# Side-chain swaps in an antibody Fv against HPr

The target was the phosphocarrier protein HPr (histidine-containing protein) from Leptospiraceae.

Target sequence: MKQIQLKIREDSTGLHARPASLFVKVAASFPCEIFVIKDDIEVNGKSIMGLMMLALGPGTVFSVKAEGKMEEEALQALETLVVQNFETNAK

Starting Fv, with heavy and light chains each numbered sequentially: VH: EVQLVQSGAEVKKPGSSVKVSCKASGGTDPYYTVSWVRQAPGQGLEWMGAILALHQLPNYAQKFQGRVTITADESTSTAYMELSSLRSEDTAVYYCARKDLSYETPDYWGQGTLVTVSS VL: NFMLTQPHSVSESPGKTVTISCTRSSGSITSRQVQWYQQRPGSAPTTVIYENNKRPSGVPDRFSGSIDSSSNSASLTISGLKTEDEADYYCQSYDSYSREYIFGGGTKLTVL

All structures and binding outcomes here were computed predictions, not measurements.

## Heavy CDR3 and light CDR1

The first mutant carried heavy S102→H in CDR3, where the serine had made no lasting contact with the target. It was predicted to bind more avidly than the starting design. The histidine hydrogen-bonded to the backbone of target S29 and rested against target P31, where a helix gave way to a loop. Its ring probably spanned a gap that serine was too short to cross. This mutant became the baseline, the design on which further swaps were made.

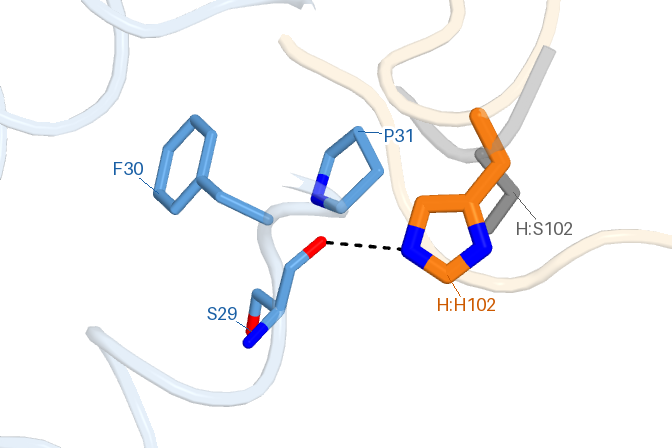
Heavy S102→H beside target S29, F30 and P31, with the old side chain in gray, the new one in orange and target residues in blue. Throughout, dashed lines are the polar contacts of just the one model drawn; the discussion ignores those that don't recur across predictions.

Light R32→H, in CDR1, replaced an arginine that sat close to the like charge of target K2. Predicted affinity turned out higher than the baseline's. The histidine formed a hydrogen bond with target E72, and the close encounter with target K2 was gone. Since histidine is mostly uncharged at neutral pH, the gain may have come from less repulsion, the new bond or both. The swap joined heavy H102 in the baseline.

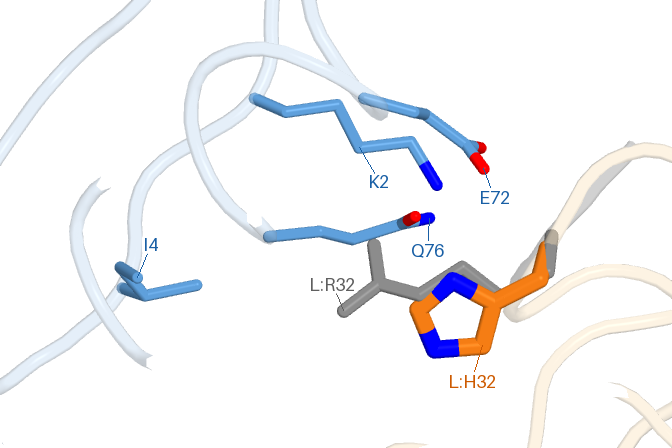
Light R32→H with target K2, E72 and Q76.

## Heavy CDR2 and its CDR3 neighbors

The next mutant combined heavy H55→Y, K99→I and H102→Q. In CDR2, heavy H55 had lain against target K25 and V26, hydrogen-bonding to the K25 backbone and to target S29. In CDR3, heavy K99 had touched target M70, while heavy H102 had engaged target S29 and P31. Predicted binding moved sharply downward. The model could not place the Fv reliably, so there were no contacts to show which swap was responsible. None was kept.

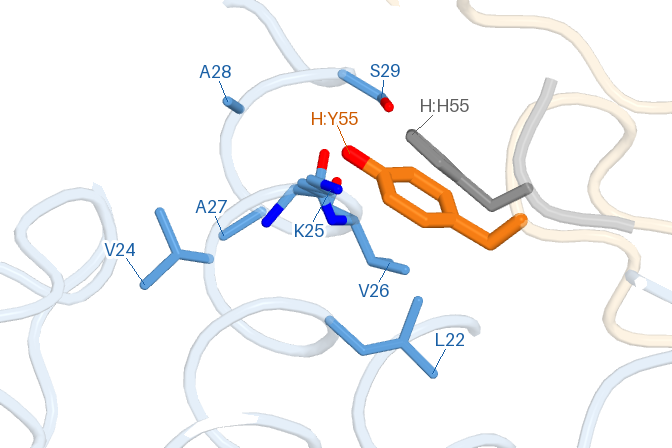
Heavy H55→Y, overlaid on the baseline pose, near target K25, V26 and S29.

Heavy L57→K changed a CDR2 leucine that had nestled against target T80 and L81 on a helix and target T88 in the following loop. Carrying it, the binder was greatly impaired in modeled binding relative to the baseline, which stayed in place. No dependable bound arrangement emerged. A likely reason was that this site suited a hydrophobic side chain, whereas lysine would have had to shed water from its charged tip to fit there.

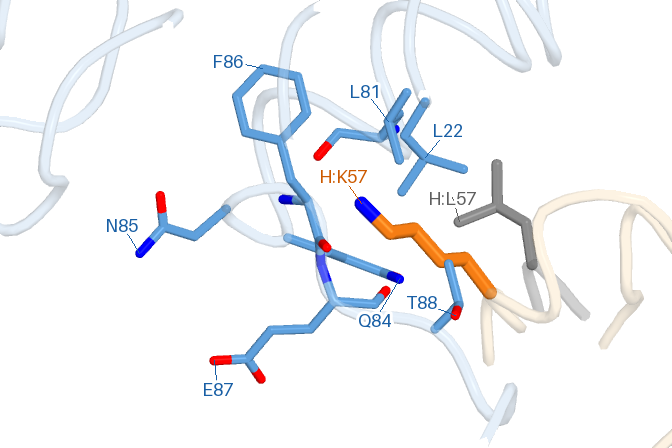
Heavy L57→K, overlaid on the baseline pose, near target L81, Q84 and T88.

Heavy H55→Y was then made alone, again replacing the histidine that met target K25, V26 and S29. This mutant was expected to bind about as avidly as the baseline. Tyrosine gave up the histidine's hydrogen bonds but still covered target K25 and V26, and heavy L57 now reached V26 too. Ring packing on this helix seemed enough to make up for the missing bonds. The earlier triple mutant's loss therefore probably involved its CDR3 swaps, alone or in combination with this one. The baseline retained heavy H55.

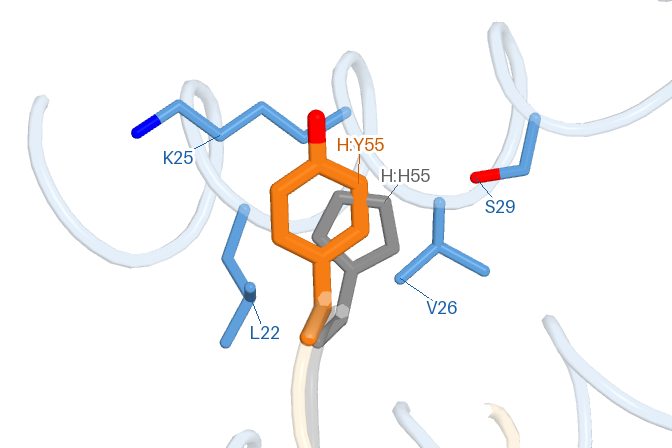
Heavy H55→Y with target L22, K25, V26 and S29.

## The light chain along the acidic helix

Light H32→K, Y94→R and R99→I came together. Light H32 had hydrogen-bonded to target E72, while in CDR3 light Y94 had leaned on target Q76 and light R99 had lain across target E79 and V83. Computed affinity turned out far lower, and the swaps were dropped.

Light K32 found no stable partner. Light R94 stayed against target Q76 and added a salt bridge to target E79, and light I99 touched target E79, T80 and V83. Across the interface, however, heavy H55 lost its bond to the target K25 backbone, heavy L57 left target T88 and heavy K99 left target M70. Attractive local contacts may thus have come at the price of unseating the heavy chain, though no single swap could be blamed.

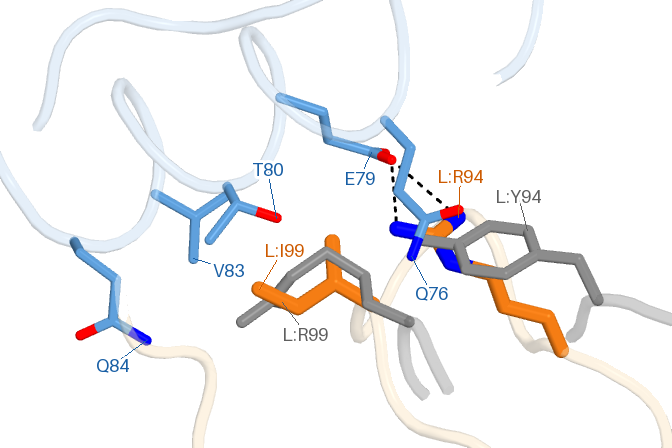
Light R99→I and Y94→R with target Q76, E79, T80 and V83.

Another mutant joined heavy E104→Q with light H32→N and Y101→L. Heavy E104, in CDR3, had formed a salt bridge with target K69, and light H32 and Y101 had hydrogen-bonded to target E72 and Q76, respectively. The direction of predicted binding was steeply downward. Light N32 preserved the bond to target E72, but heavy Q104 merely rested on target K69, and light L101 had no consistent contact. Losing the charge pair or the tyrosine's hydrogen bond plausibly mattered, although their effects could not be separated. The baseline was unchanged.

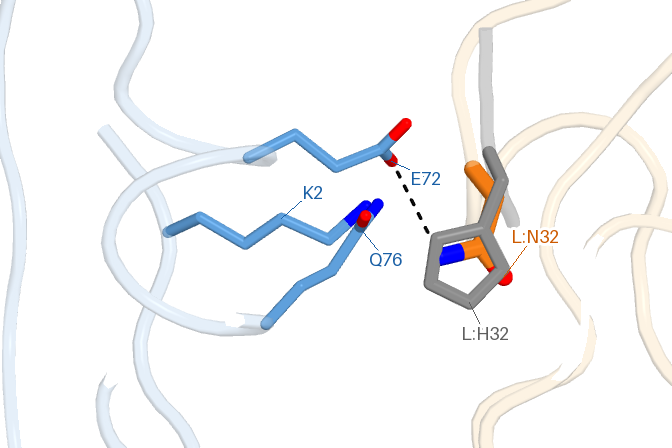
Light H32→N with target K2, E72 and Q76.

Light R99→S, on its own, shortened the side chain that had stretched over target E79 and V83. With this swap, the binder was predicted to be severely impaired relative to the baseline. Serine only grazed target E79. Light Y94 gained a hydrogen bond to that glutamate, but light E51 came near the like charge of target E73, heavy L101 lost touch with target S29, and the salt bridge from heavy E104 to target K69 broke. The long arginine appeared to help set the Fv's position on the helix, and it was retained.

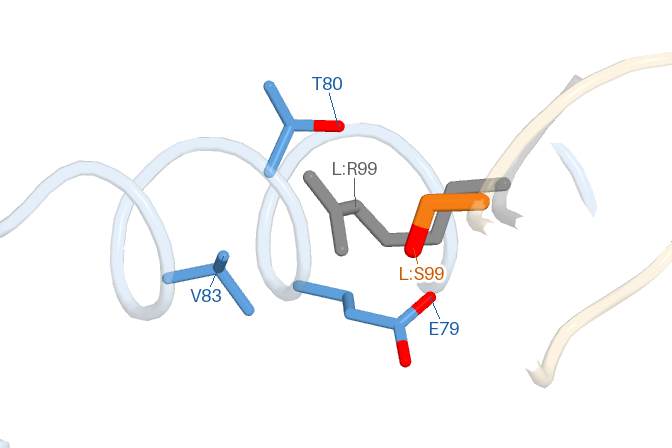
Light R99→S with target E79, T80 and V83.

## Heavy CDR2 and light CDR3

Heavy H55→T put a small, branched residue in place of the ring that contacted target K25, V26 and S29. The mutant was expected to bind far less avidly than the baseline and was set aside. Threonine left that helix, touching target T88 and pairing its backbone with that of target N89, as heavy Q56 had done before. Heavy L54 took over the contact with target K25 and V26, while heavy P58 lost target N89 and heavy N59 lost target T80. Together with the tolerated tyrosine, this suggested that a ring at heavy position 55 kept the loop in register.

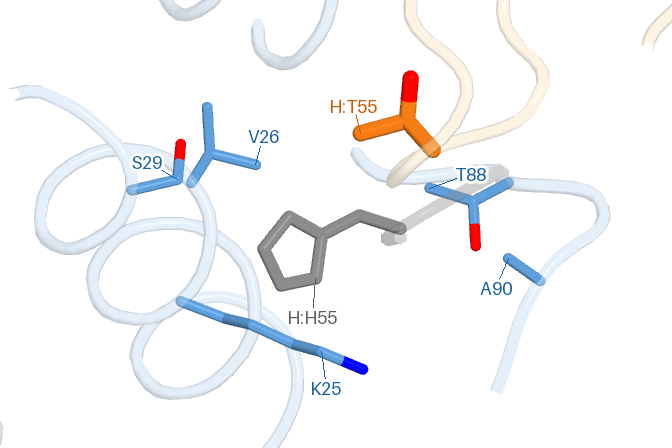
Heavy H55→T with target K25, V26, S29 and T88.

Light R99→G removed the side chain lying on target E79 and V83 altogether. Modeled affinity turned out far lower, and the baseline stood. The predicted complex was too uncertain to interpret. As with serine, the loss of arginine's reach was a plausible cause, and glycine may also have made the loop more flexible.

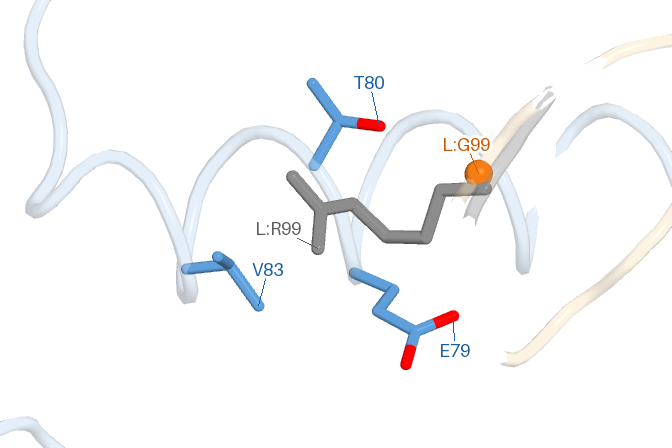
Light R99→G, overlaid on the baseline pose, near target E79, T80 and V83.

Heavy P58→H altered a CDR2 proline that had touched target N89 and hydrogen-bonded through its backbone to target Q84. Predicted binding showed no clear movement in either direction. Histidine kept the backbone bond, lay against target T88 and N89, and hydrogen-bonded to the latter. Heavy L52 also reached target S29, and heavy L57 reached target V26 and A77. The contacts did not explain the lack of gain, though new polar bonds on a loop may do little more than replace bonds to water. Proline stayed in the baseline.

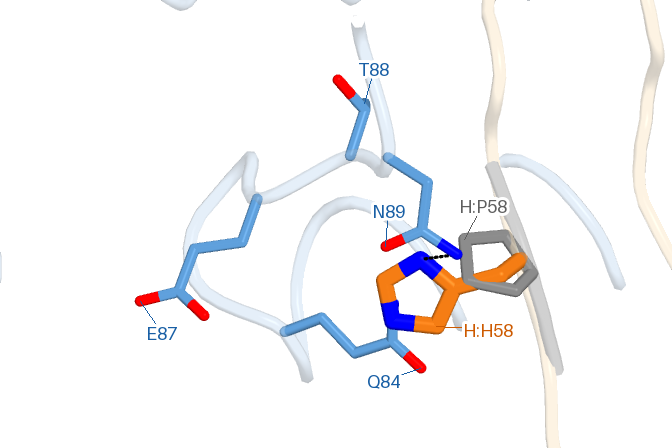
Heavy P58→H with target Q84, T88 and N89.

## Heavy CDR3 and the surrounding loops

Heavy K99→H replaced the CDR3 lysine resting on target M70. Carrying it, the binder was heavily impaired in predicted binding, so the swap was discarded. Histidine still touched target M70, and the contact lost, between heavy L101 and target S29, hardly accounted for so large a drop. One possibility was that lysine's length and positive charge suited the nearby target E73.

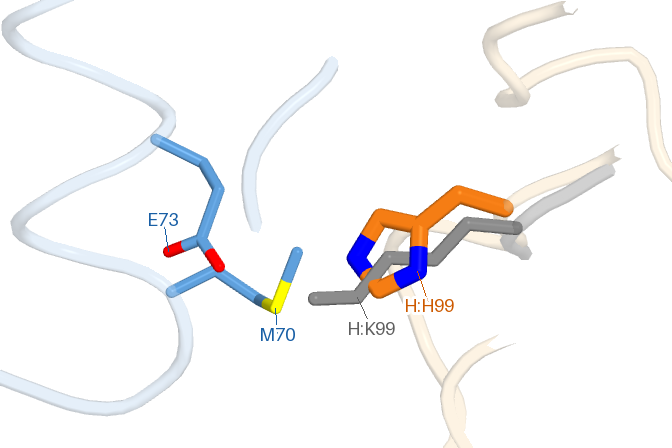
Heavy K99→H with target M70 and E73.

Heavy Y31→L and L52→I were combined with light R99→N. Heavy Y31 in CDR1 had touched target S29, heavy L52 in CDR2 had touched target V26, and light R99 had covered target E79 and V83. The mutant was predicted to bind much less avidly than the baseline and was not carried forward.

Heavy L31 shifted to target F30 and heavy I52 to target A77, while light N99 reached only target E79. Heavy H55, K99 and L101 all lost contacts. As in the light R99→S mutant, light Y94 bonded to target E79 and light E51 approached target E73. That resemblance hinted at a shared effect of shortening the arginine, but the heavy swaps could also have contributed.

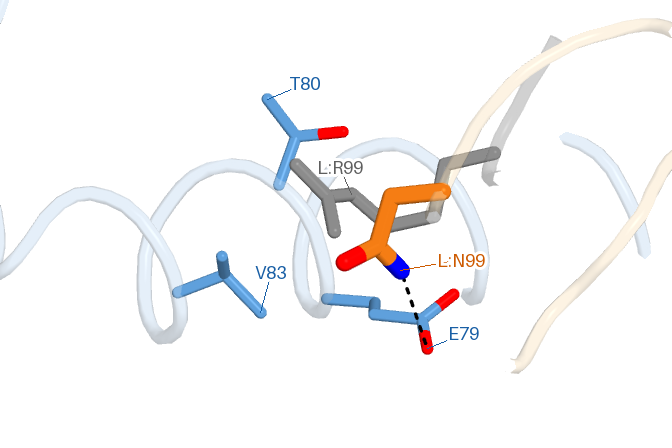
Light R99→N with target E79, T80 and V83.

Heavy L52→F and H55→N were tried with light Y94→H. Heavy L52 had met target V26, heavy H55 had engaged target K25, V26 and S29, and light Y94 had rested on target Q76. Computed affinity came out far lower, leaving the baseline as it was. The model settled on no trustworthy placement. Phenylalanine may have crowded the helix, or asparagine may have lacked the packing surface of a ring, but neither idea was tested apart from the other swaps.

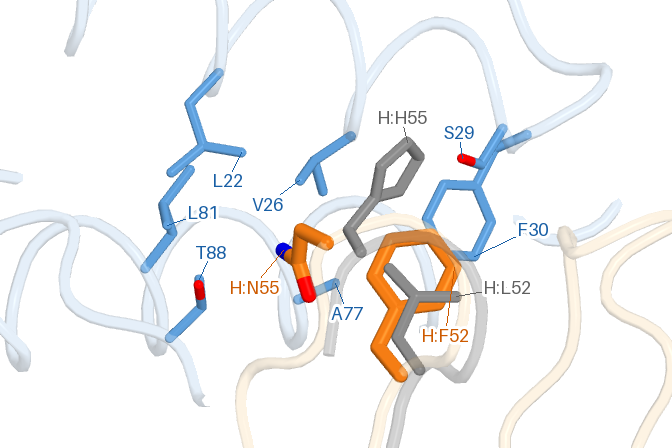
Heavy H55→N and L52→F, overlaid on the baseline pose, near target V26, S29 and F30.

Heavy P58→A was paired with light H32→K and Q33→S. Heavy P58 had touched target N89 and made a backbone bond to target Q84. Light H32 had hydrogen-bonded to target E72, and light Q33 had lain against the same glutamate, bonding to it through its own backbone. Predicted binding moved upward, and all three swaps entered the baseline.

Light S33 kept the backbone bond to target E72 and added one from its hydroxyl. Light K32 only brushed that glutamate, and light S31 lost its backbone bond to target K2. Heavy A58 still bonded to target Q84, while heavy L52 gained target F30 and heavy L57 gained target V26 and A77. Serine may have taken over the histidine's role, and heavy CDR2 may have settled more snugly, though similar extra packing had not helped heavy P58→H. No swap could be credited alone.

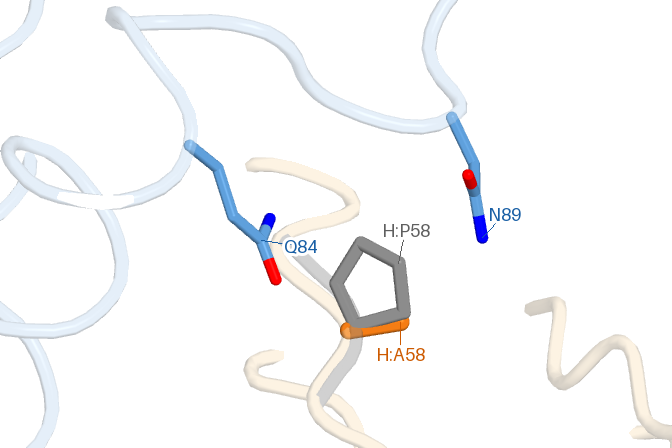
Heavy P58→A with target Q84 and N89.

## The whole interface

This last mutant was the best design overall, with far stronger predicted binding than the start. It differed from the starting Fv by heavy P58→A and S102→H and light R32→K and Q33→S.

Final Fv: VH: EVQLVQSGAEVKKPGSSVKVSCKASGGTDPYYTVSWVRQAPGQGLEWMGAILALHQLANYAQKFQGRVTITADESTSTAYMELSSLRSEDTAVYYCARKDLHYETPDYWGQGTLVTVSS VL: NFMLTQPHSVSESPGKTVTISCTRSSGSITSKSVQWYQQRPGSAPTTVIYENNKRPSGVPDRFSGSIDSSSNSASLTISGLKTEDEADYYCQSYDSYSREYIFGGGTKLTVL

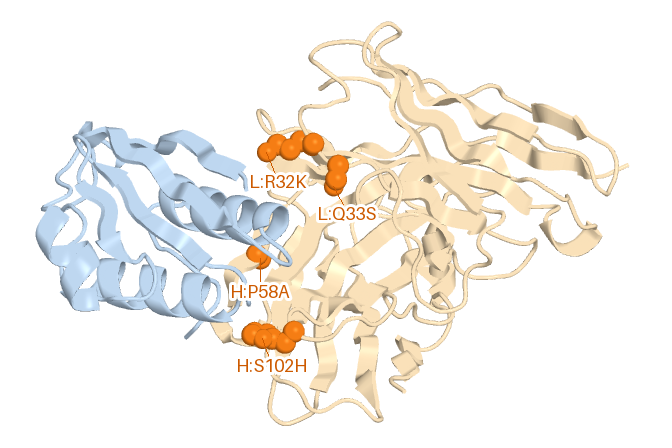
The final complex, with the target in pale blue, the binder in pale orange and side chains that differ from the start as orange spheres.

The predictions favored a binder that laid heavy CDR2 across the target's helices. Leucines at heavy 52 and 57 suited the hydrophobic surface around target V26, F30, A77 and L81, and a ring at heavy 55, either histidine or tyrosine, suited target K25 and V26. Heavy 58 was more permissive, probably because it bonded to target Q84 through its backbone.

Around that patch, the predictions favored polar side chains with suitable reach and charge. In heavy CDR3, these were H102 at target S29 and P31, E104 opposite target K69, and K99, which formed a salt bridge with target E73 in the final model. On the light chain, they were a side-chain hydrogen-bond donor to target E72 at position 32 or 33 and a long arginine at 99 over target E79 and V83. Light Y94 and Y101 served target Q76, though they, like heavy E104, were changed only alongside other swaps.

The models argued against lysine at heavy 57, a small residue at heavy 55, replacing the lysine at heavy 99 and shortening light 99. They also disfavored combinations that gained a local contact while loosening the other loops.